# Mutating a nanobody against L-2-amino-thiazoline-4-carboxylic acid hydrolase

The surface covered by the binder on this bacterial enzyme, L-2-amino-thiazoline-4-carboxylic acid hydrolase, consisted mostly of helices, with a few loop residues alongside. It mixed acidic, basic and neutral polar side chains with isoleucines, aromatic rings and a pair of glycines.

Target sequence: MKIKQQKQIRAYLVREFGEENGTELFSNQEKILNTIIANTHNKTENQMNTLITTILPRIALYKALLKADLSNEDVHNYMQKYMINEVAEKKHFSTAKMELVPFFYKIYSSVFLNVVRNSDLWVSEQNCGKDYFDVTMKKCLWHTACVENGCEELCPLFCDVDDITYGGLKKIGFKRTKTLGYGGDCCDFHFYKK

The binder was a nanobody (VHH), numbered here sequentially along its chain and not by an antibody scheme.

Starting sequence: DVQLVESGGGLVQPGGSLRLSCVASGFILFAYAVGWVRQAPGKGLEWVSDITPRDNTNYADSVKGRFAISRDNAKNTLYLQMNRLKPEDTAVYYCARHSLRYRPGSVDSIDIAGQGTQVTVSS

Folding the sequences together gives this model.
Amino acid sequence: MKIKQQKQIRAYLVREFGEENGTELFSNQEKILNTIIANTHNKTENQMNTLITTILPRIALYKALLKADLSNEDVHNYMQKYMINEVAEKKHFSTAKMELVPFFYKIYSSVFLNVVRNSDLWVSEQNCGKDYFDVTMKKCLWHTACVENGCEELCPLFCDVDDITYGGLKKIGFKRTKTLGYGGDCCDFHFYKK
Amino acid sequence: DVQLVESGGGLVQPGGSLRLSCVASGFILFAYAVGWVRQAPGKGLEWVSDITPRDNTNYADSVKGRFAISRDNAKNTLYLQMNRLKPEDTAVYYCARHSLRYRPGSVDSIDIAGQGTQVTVSS
């Protein structure tokens, strides 16, 4: 399977550590990723595809950086930089482009709710009104994967992606007061029409 | 390309007000601690104010109560409202982004700054 996230991770590591060191770190990340995938069981096809393409490459990156001669603070900062610059900002700009579509809020809310209702990536409850919708996530594959791979401390960075992705948009507002990754009993997504 | 562009400087009498603006492009302003620093003639950089991703605001003692930092996330724009201006506030004001190793009240974590806008407070 060709994993687009691996190309982004390689480019990031080469940019941050230089060609030689970055390539070596990426080789280690690939070995770790293959091991994590091989040890991942009891997932649906949809869950496994999401794990392989988005979640596990980032967990493998974190573990590769932990094995490098870096302080834990530096590892966290490199992970945070990757998650902000290479993931969250790109998702934000993509979402902002979608706001140009007529009837954006109605279309976006309908699509978002359909995805969370019909997906095994989350266990969630939904509530909606005329100009808002709530999604309360009791389980999240991103959090589950962090726990199962012994890196629960990483999960807040995955949660931060959502704040950046949905924050500062012009036609839709976003609020969230707690997440599973930050130790909450749920993720309480609140979206509203602006 | 990552860029910060300041505007809103000018000449003002003591006791007057100015509002500085800073438009960010190429990055999401509210994902970082951002703020204002200034350089008076013949002096080094002085930290003025920051706002964090969690909306915590911090001010240098010399401007506290007179200046107000704010951010419009939808416009990717940072503001500094400067009231009751004094001759001591005369400086080039720079909009600055801090690296993710941000510490409040420091200029050491600045990784991007704009070209600056001149503020002159004179009778």

All structures and effects on binding described here were computed, and none was measured. A script chose the mutations, and each was made on, and compared with, the best design so far.

## Trial 1: Arg54Ser

Arg54, in the binder's CDR2 loop, was shortened to serine. Its contacts were unknown, because the starting design could not be placed reliably on the target. The mutant underperformed in silico, and the starting design was retained. The serine version had no dependable pose either, so contacts could not explain the difference.

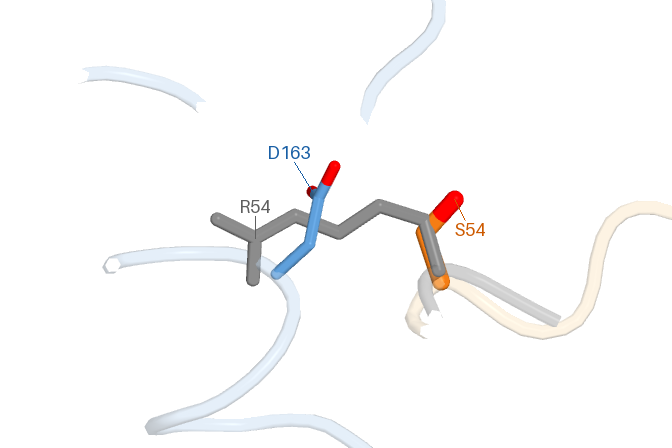
Arg54Ser near target Asp163, with the earlier binder laid onto the new pose, the old side chain in gray, the new one in orange and the target residue in blue. Each close-up shows one of several predicted models, with close polar atoms joined by dashes; a bond that most other predictions lack is treated as absent in the text.

## Trial 2: Arg54Lys

The same arginine, with no assignable partners, was changed to lysine. This was predicted to boost binding, and Lys54 was carried forward. The binder could now be placed on the target, although the lysine made no consistent contact with it. Taken with the serine result, this hinted that a long, positive side chain with a compact tip suited the position, but the contacts did not establish why.

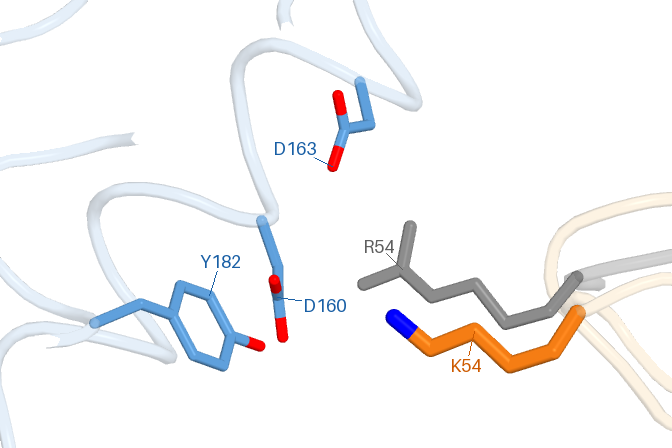
Arg54Lys shown with target Asp160, Asp163 and Tyr182.

## Trial 3: Phe27Arg

Phe27, in the binder's CDR1, only grazed target Glu89 and was replaced by arginine. By the model, the mutant was far less likely to bind, and it was dropped. No reliable pose remained, despite the apparent opportunity to pair arginine with a glutamate. The ring's slight contact hardly accounted for so large a loss, so it may have been supporting the shape of CDR1.

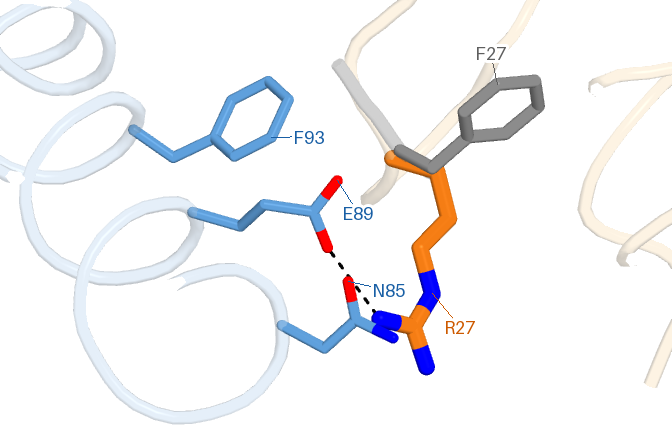
Phe27Arg shown with target Asn85, Glu89 and Phe93.

## Trial 4: Phe30Gln

Glutamine replaced binder Phe30, a CDR1 residue that lay against target Ile164, Gly167 and Gly168. The mutation was predicted to be very harmful, and Phe30 stayed. The model could no longer settle on a placement for the binder. Glycines leave their backbone exposed for a flat ring to cover, and a flexible, polar glutamine was probably a poor substitute on that surface.

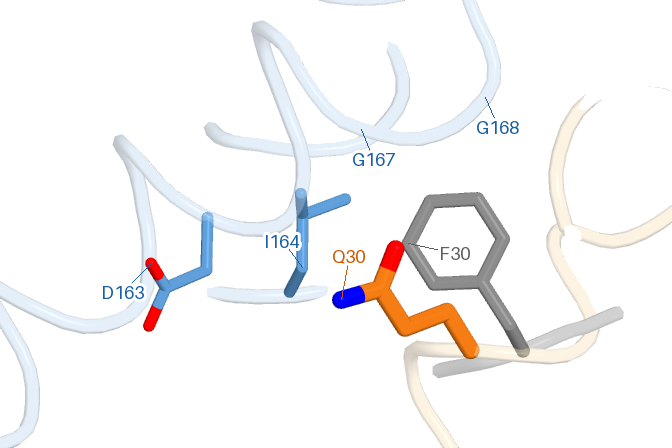
Phe30Gln shown with target Asp163, Ile164, Gly167 and Gly168.

## Trial 5: Ile28Arg

Binder Ile28, also in CDR1, was changed to arginine. The isoleucine had nestled against target Glu89, His92 and Phe93, while its backbone formed a hydrogen bond to Glu89. The mutant underperformed by a wide margin in silico and was discarded. Its pose was too uncertain to assign contacts. A long, charged side chain probably fitted poorly in a site lined partly by aromatic rings.

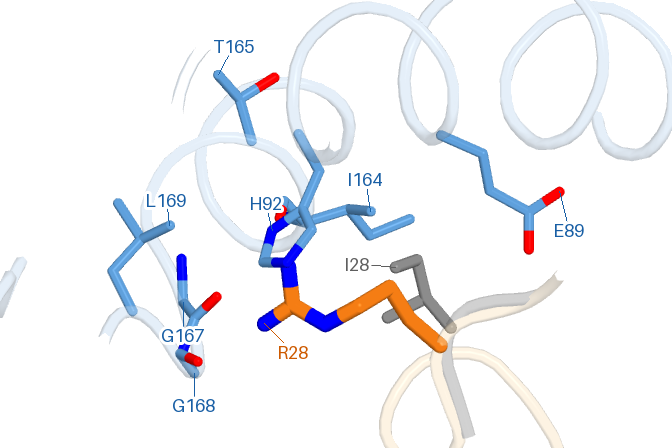
Ile28Arg laid onto the earlier design's pose, with target residues including Glu89, His92, Ile164 and Leu169.

## Trial 6: Ile28Val

Valine was tried next in place of Ile28, removing one carbon from the side chain that met target Glu89, His92 and Phe93. The mutation was predicted to be helpful, and it joined Lys54 in the best design so far.

Val28 preserved the backbone hydrogen bond and the earlier packing, and it also reached target Ile164. Nearby, binder Tyr32 gained a hydrogen bond and packing against target Glu89. The smaller side chain may have let CDR1 settle closer to the target, to the benefit of its neighbors as well.

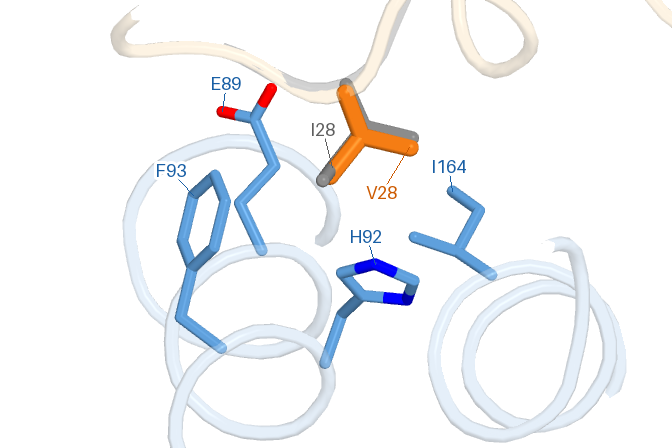
Ile28Val shown with target Glu89, His92, Phe93 and Ile164.

## Trial 7: Val28Thr

Binder Val28, now seated among target Glu89, His92, Phe93 and Ile164, became threonine. This was predicted to diminish binding sharply, so valine was kept. The mutant had no trustworthy pose. Threonine has nearly the shape of valine but carries a hydroxyl in place of a methyl, which suggested that the site needed nonpolar character as well as a suitable size.

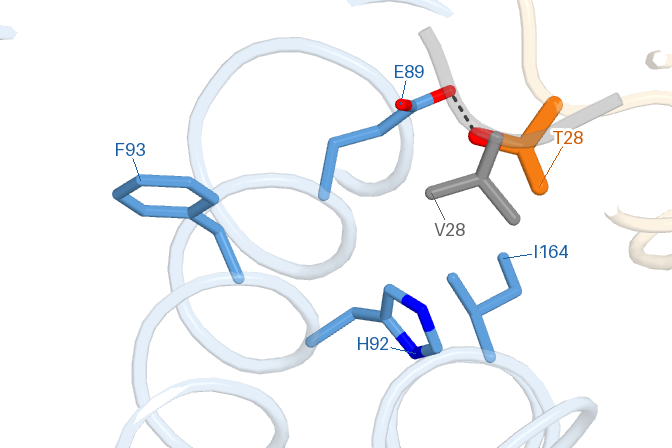
Val28Thr shown with target Glu89, His92, Phe93 and Ile164.

## Trial 8: Arg101Lys

Arg101, in the binder's CDR3, lightly brushed target Asp74, Asn77 and Tyr78 and was exchanged for lysine. The swap was predicted to be harmless but offered no clear gain, and Arg101 remained. Lys101 formed a salt bridge with target Asp74. Either positive side chain seemed able to serve near this aspartate, and a new contact did not by itself mean a better design.

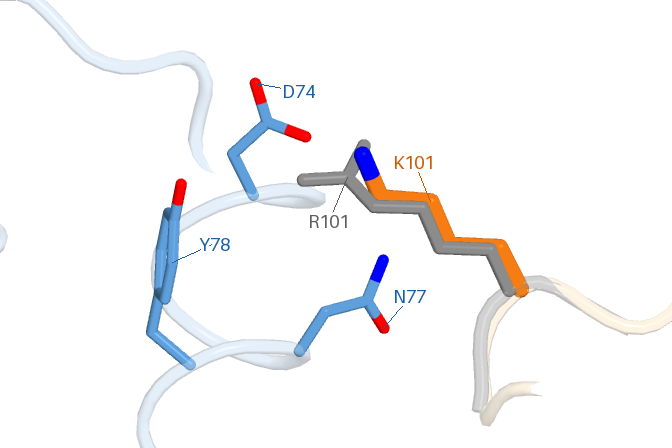
Arg101Lys shown with target Asp74, Asn77 and Tyr78.

## Trial 9: Ala31Ile

Binder Ala31, a CDR1 residue resting on target Ile164, was enlarged to isoleucine. The model made this design much less likely to bind, and it was set aside.

Ile31 touched target Ile84 and Glu89 as well as Ile164, and binder Ala74 came against target Lys170. However, binder Tyr32 lost its hydrogen bond and packing with target Glu89, and binder Leu100 lost contact with target Lys81. The added bulk probably shifted the binder, gaining local contacts at the expense of more useful ones.

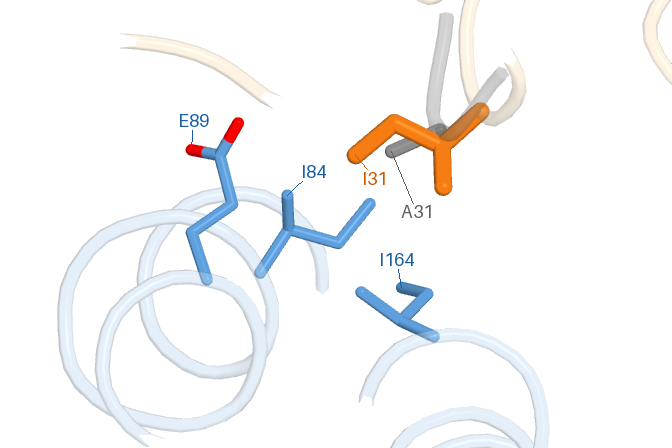
Ala31Ile shown with target Ile84, Glu89 and Ile164.

## Trial 10: Arg101Ser

Serine replaced binder Arg101, which had made only glancing contact with target Asp74, Asn77 and Tyr78. The mutation was predicted to be harmful and was not kept. Ser101 retained just a faint touch on target Asn77. Since lysine had been tolerated, the position appeared to benefit from a positive charge with enough reach to approach the aspartate.

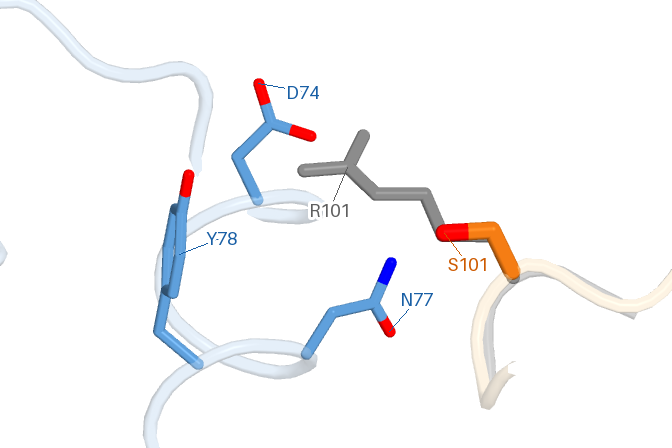
Arg101Ser shown with target Asp74, Asn77 and Tyr78.

## Trial 11: Val28Phe

Phenylalanine was introduced at binder Val28, whose side chain met target Glu89, His92, Phe93 and Ile164. Predicted binding fell steeply, and the best design so far was unchanged. The binder could not be positioned with any certainty. Although the target offered aromatic neighbors, there was probably too little room for another ring.

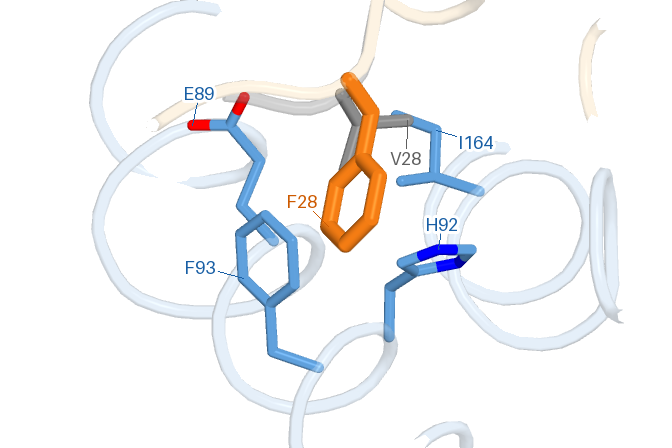
Val28Phe laid onto the earlier design's pose, with target Glu89, His92, Phe93 and Ile164.

## Trial 12: Phe27His

Binder Phe27, which in this design skimmed target Glu89 and Phe93, was changed to histidine. In silico, the mutant underperformed the best design so far, so phenylalanine stayed. His27 made the same marginal contacts, leaving the loss unexplained by the interface. The penalty was milder than for arginine, consistent with a loop that preferred a ring here, and a nonpolar one most of all.

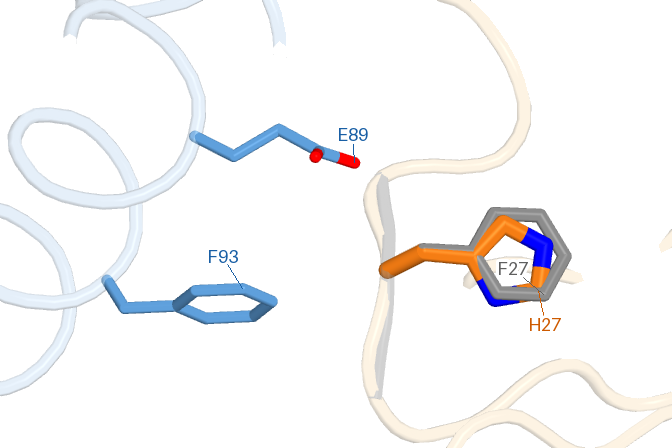
Phe27His shown with target Glu89 and Phe93.

## Trial 13: Arg103Ser

Arg103, in the binder's CDR3, had no persistent target partner and was mutated to serine. The change was predicted to diminish binding, and arginine was retained. Serine also lacked a stable contact, so direct interactions gave no explanation. One possibility was a loss of longer-range attraction to acidic target residues such as Glu73.

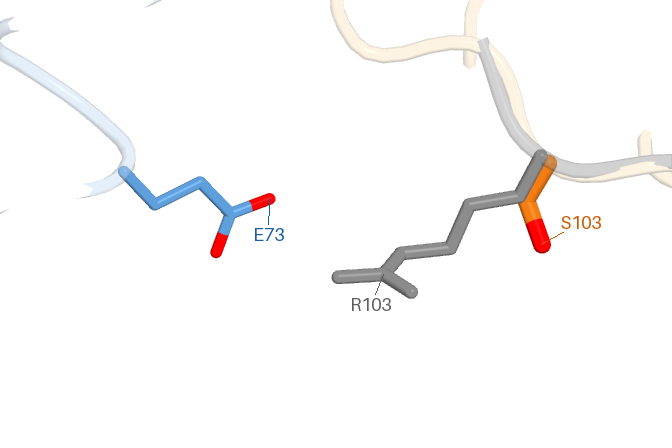
Arg103Ser shown with target Glu73.

## Trial 14: Leu100Phe

Binder Leu100, a CDR3 residue lying along target Gln80, Lys81 and Ile84, became phenylalanine. The mutant outperformed its parent in silico and became the best design so far, carrying Val28, Lys54 and Phe100.

The ring met the same target residues, probably covering more of the isoleucine and of the nonpolar stems of the glutamine and lysine. Elsewhere, binder Lys54 gained a salt bridge with target Asp160 and a hydrogen bond to target Tyr182. Part of the benefit may therefore have come from an adjustment in how the whole binder sat.

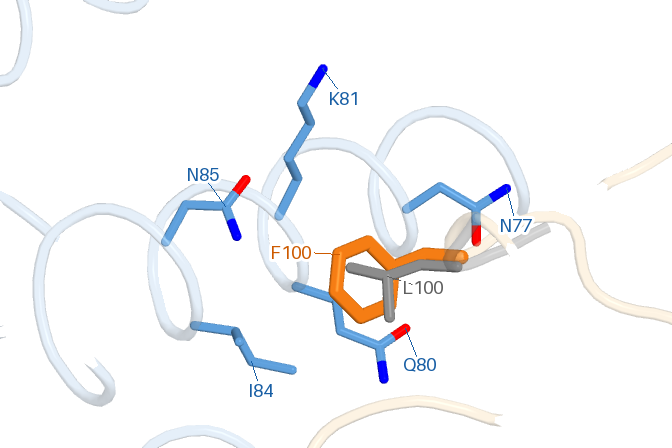
Leu100Phe shown with target Asn77, Gln80, Lys81, Ile84 and Asn85.

## Trial 15: Ala31Met

Methionine, which is unbranched and flexible, replaced binder Ala31 at its contact with target Ile164. The mutation was predicted to be strongly harmful and was rejected. No credible pose emerged. Together with the isoleucine result, this suggested that flexibility could not compensate for extra volume at this position.

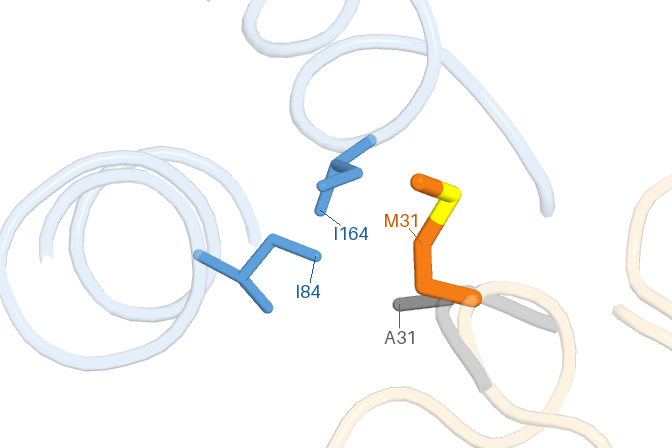
Ala31Met shown with target Ile84 and Ile164.

## Trial 16: Val28Gly

Binder Val28 was reduced to glycine, removing the side chain that touched target Glu89, His92, Phe93 and Ile164. Binding became far less likely, by the model, and valine stayed. The binder's placement was again unresolved. Glycine could in principle still make the backbone hydrogen bond to target Glu89, so lost packing and a looser loop were the likelier causes.

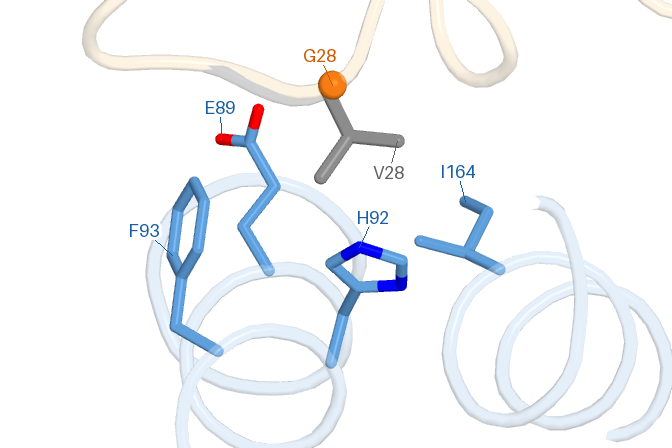
Val28Gly laid onto the earlier design's pose, with target Glu89, His92, Phe93 and Ile164.

## Trial 17: Ala31Val

Binder Ala31, still against target Ile164, was changed to valine. This design greatly underperformed in silico, and alanine was kept. Val31 touched target Ile84 in addition to Ile164, but other interactions gave way. Binder Val28 parted from target Ile164, binder Phe30 parted from target Gly168, and binder Lys54 lost its salt bridge with target Asp160. Even two added methyl groups appeared to wedge the surfaces apart.

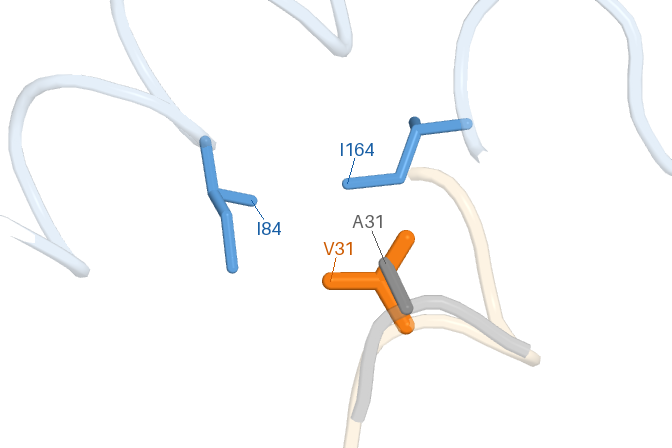
Ala31Val shown with target Ile84 and Ile164.

## The final design

The best design overall came from trial 14 and carried Ile28Val + Arg54Lys + Leu100Phe. By the model it was far more likely to bind than the starting nanobody, and its interface was predicted with confidence.

Final sequence: DVQLVESGGGLVQPGGSLRLSCVASGFVLFAYAVGWVRQAPGKGLEWVSDITPKDNTNYADSVKGRFAISRDNAKNTLYLQMNRLKPEDTAVYYCARHSFRYRPGSVDSIDIAGQGTQVTVSS

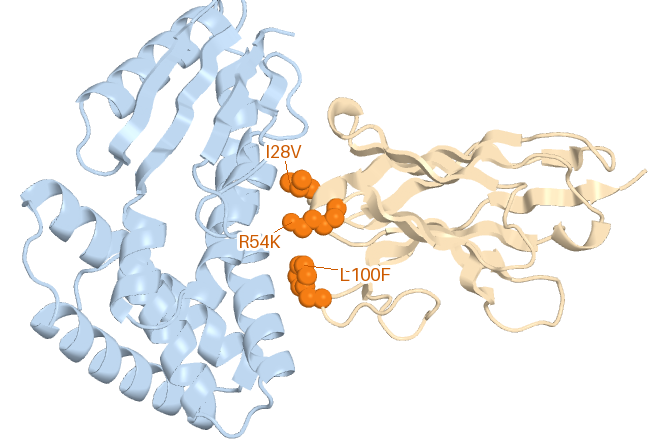
The whole final complex, with the target in pale blue, the binder in pale orange and the side chains of Ile28Val + Arg54Lys + Leu100Phe as orange spheres.

## What this target wants from a binder

The predictions favored a closely fitted, largely nonpolar CDR1. Binder position 28 did best with valine, whose side chain met target Glu89, His92, Phe93 and Ile164 while its backbone bonded to Glu89. Binder Phe30 supplied a flat ring over target Ile164, Gly167 and Gly168, and position 31 favored alanine over every larger residue tried. Binder Tyr32 formed hydrogen bonds to target Asn85 and Glu89, although no mutation tested it. In CDR3, position 100 favored phenylalanine over leucine against target Gln80, Lys81 and Ile84.

Around this packing, the model favored long, positive side chains facing the target's acids. In the final complex, binder Lys54 paired with target Asp160 and bonded to Tyr182, while binder Arg101 and Arg103 formed salt bridges with target Asp74 and Glu73, respectively. Neither arginine had held that bridge steadily when it was tested. Lysine was preferred at position 54 and was about equal to arginine at 101.

The predictions argued against serine at those charged positions, added bulk at 31, and a polar, large or absent side chain at 28. They also disfavored more polar replacements for binder Phe27 and Phe30, even though Phe27 scarcely met the target. Extra contacts at one position were no advantage in the model when they came at the cost of the surrounding fit.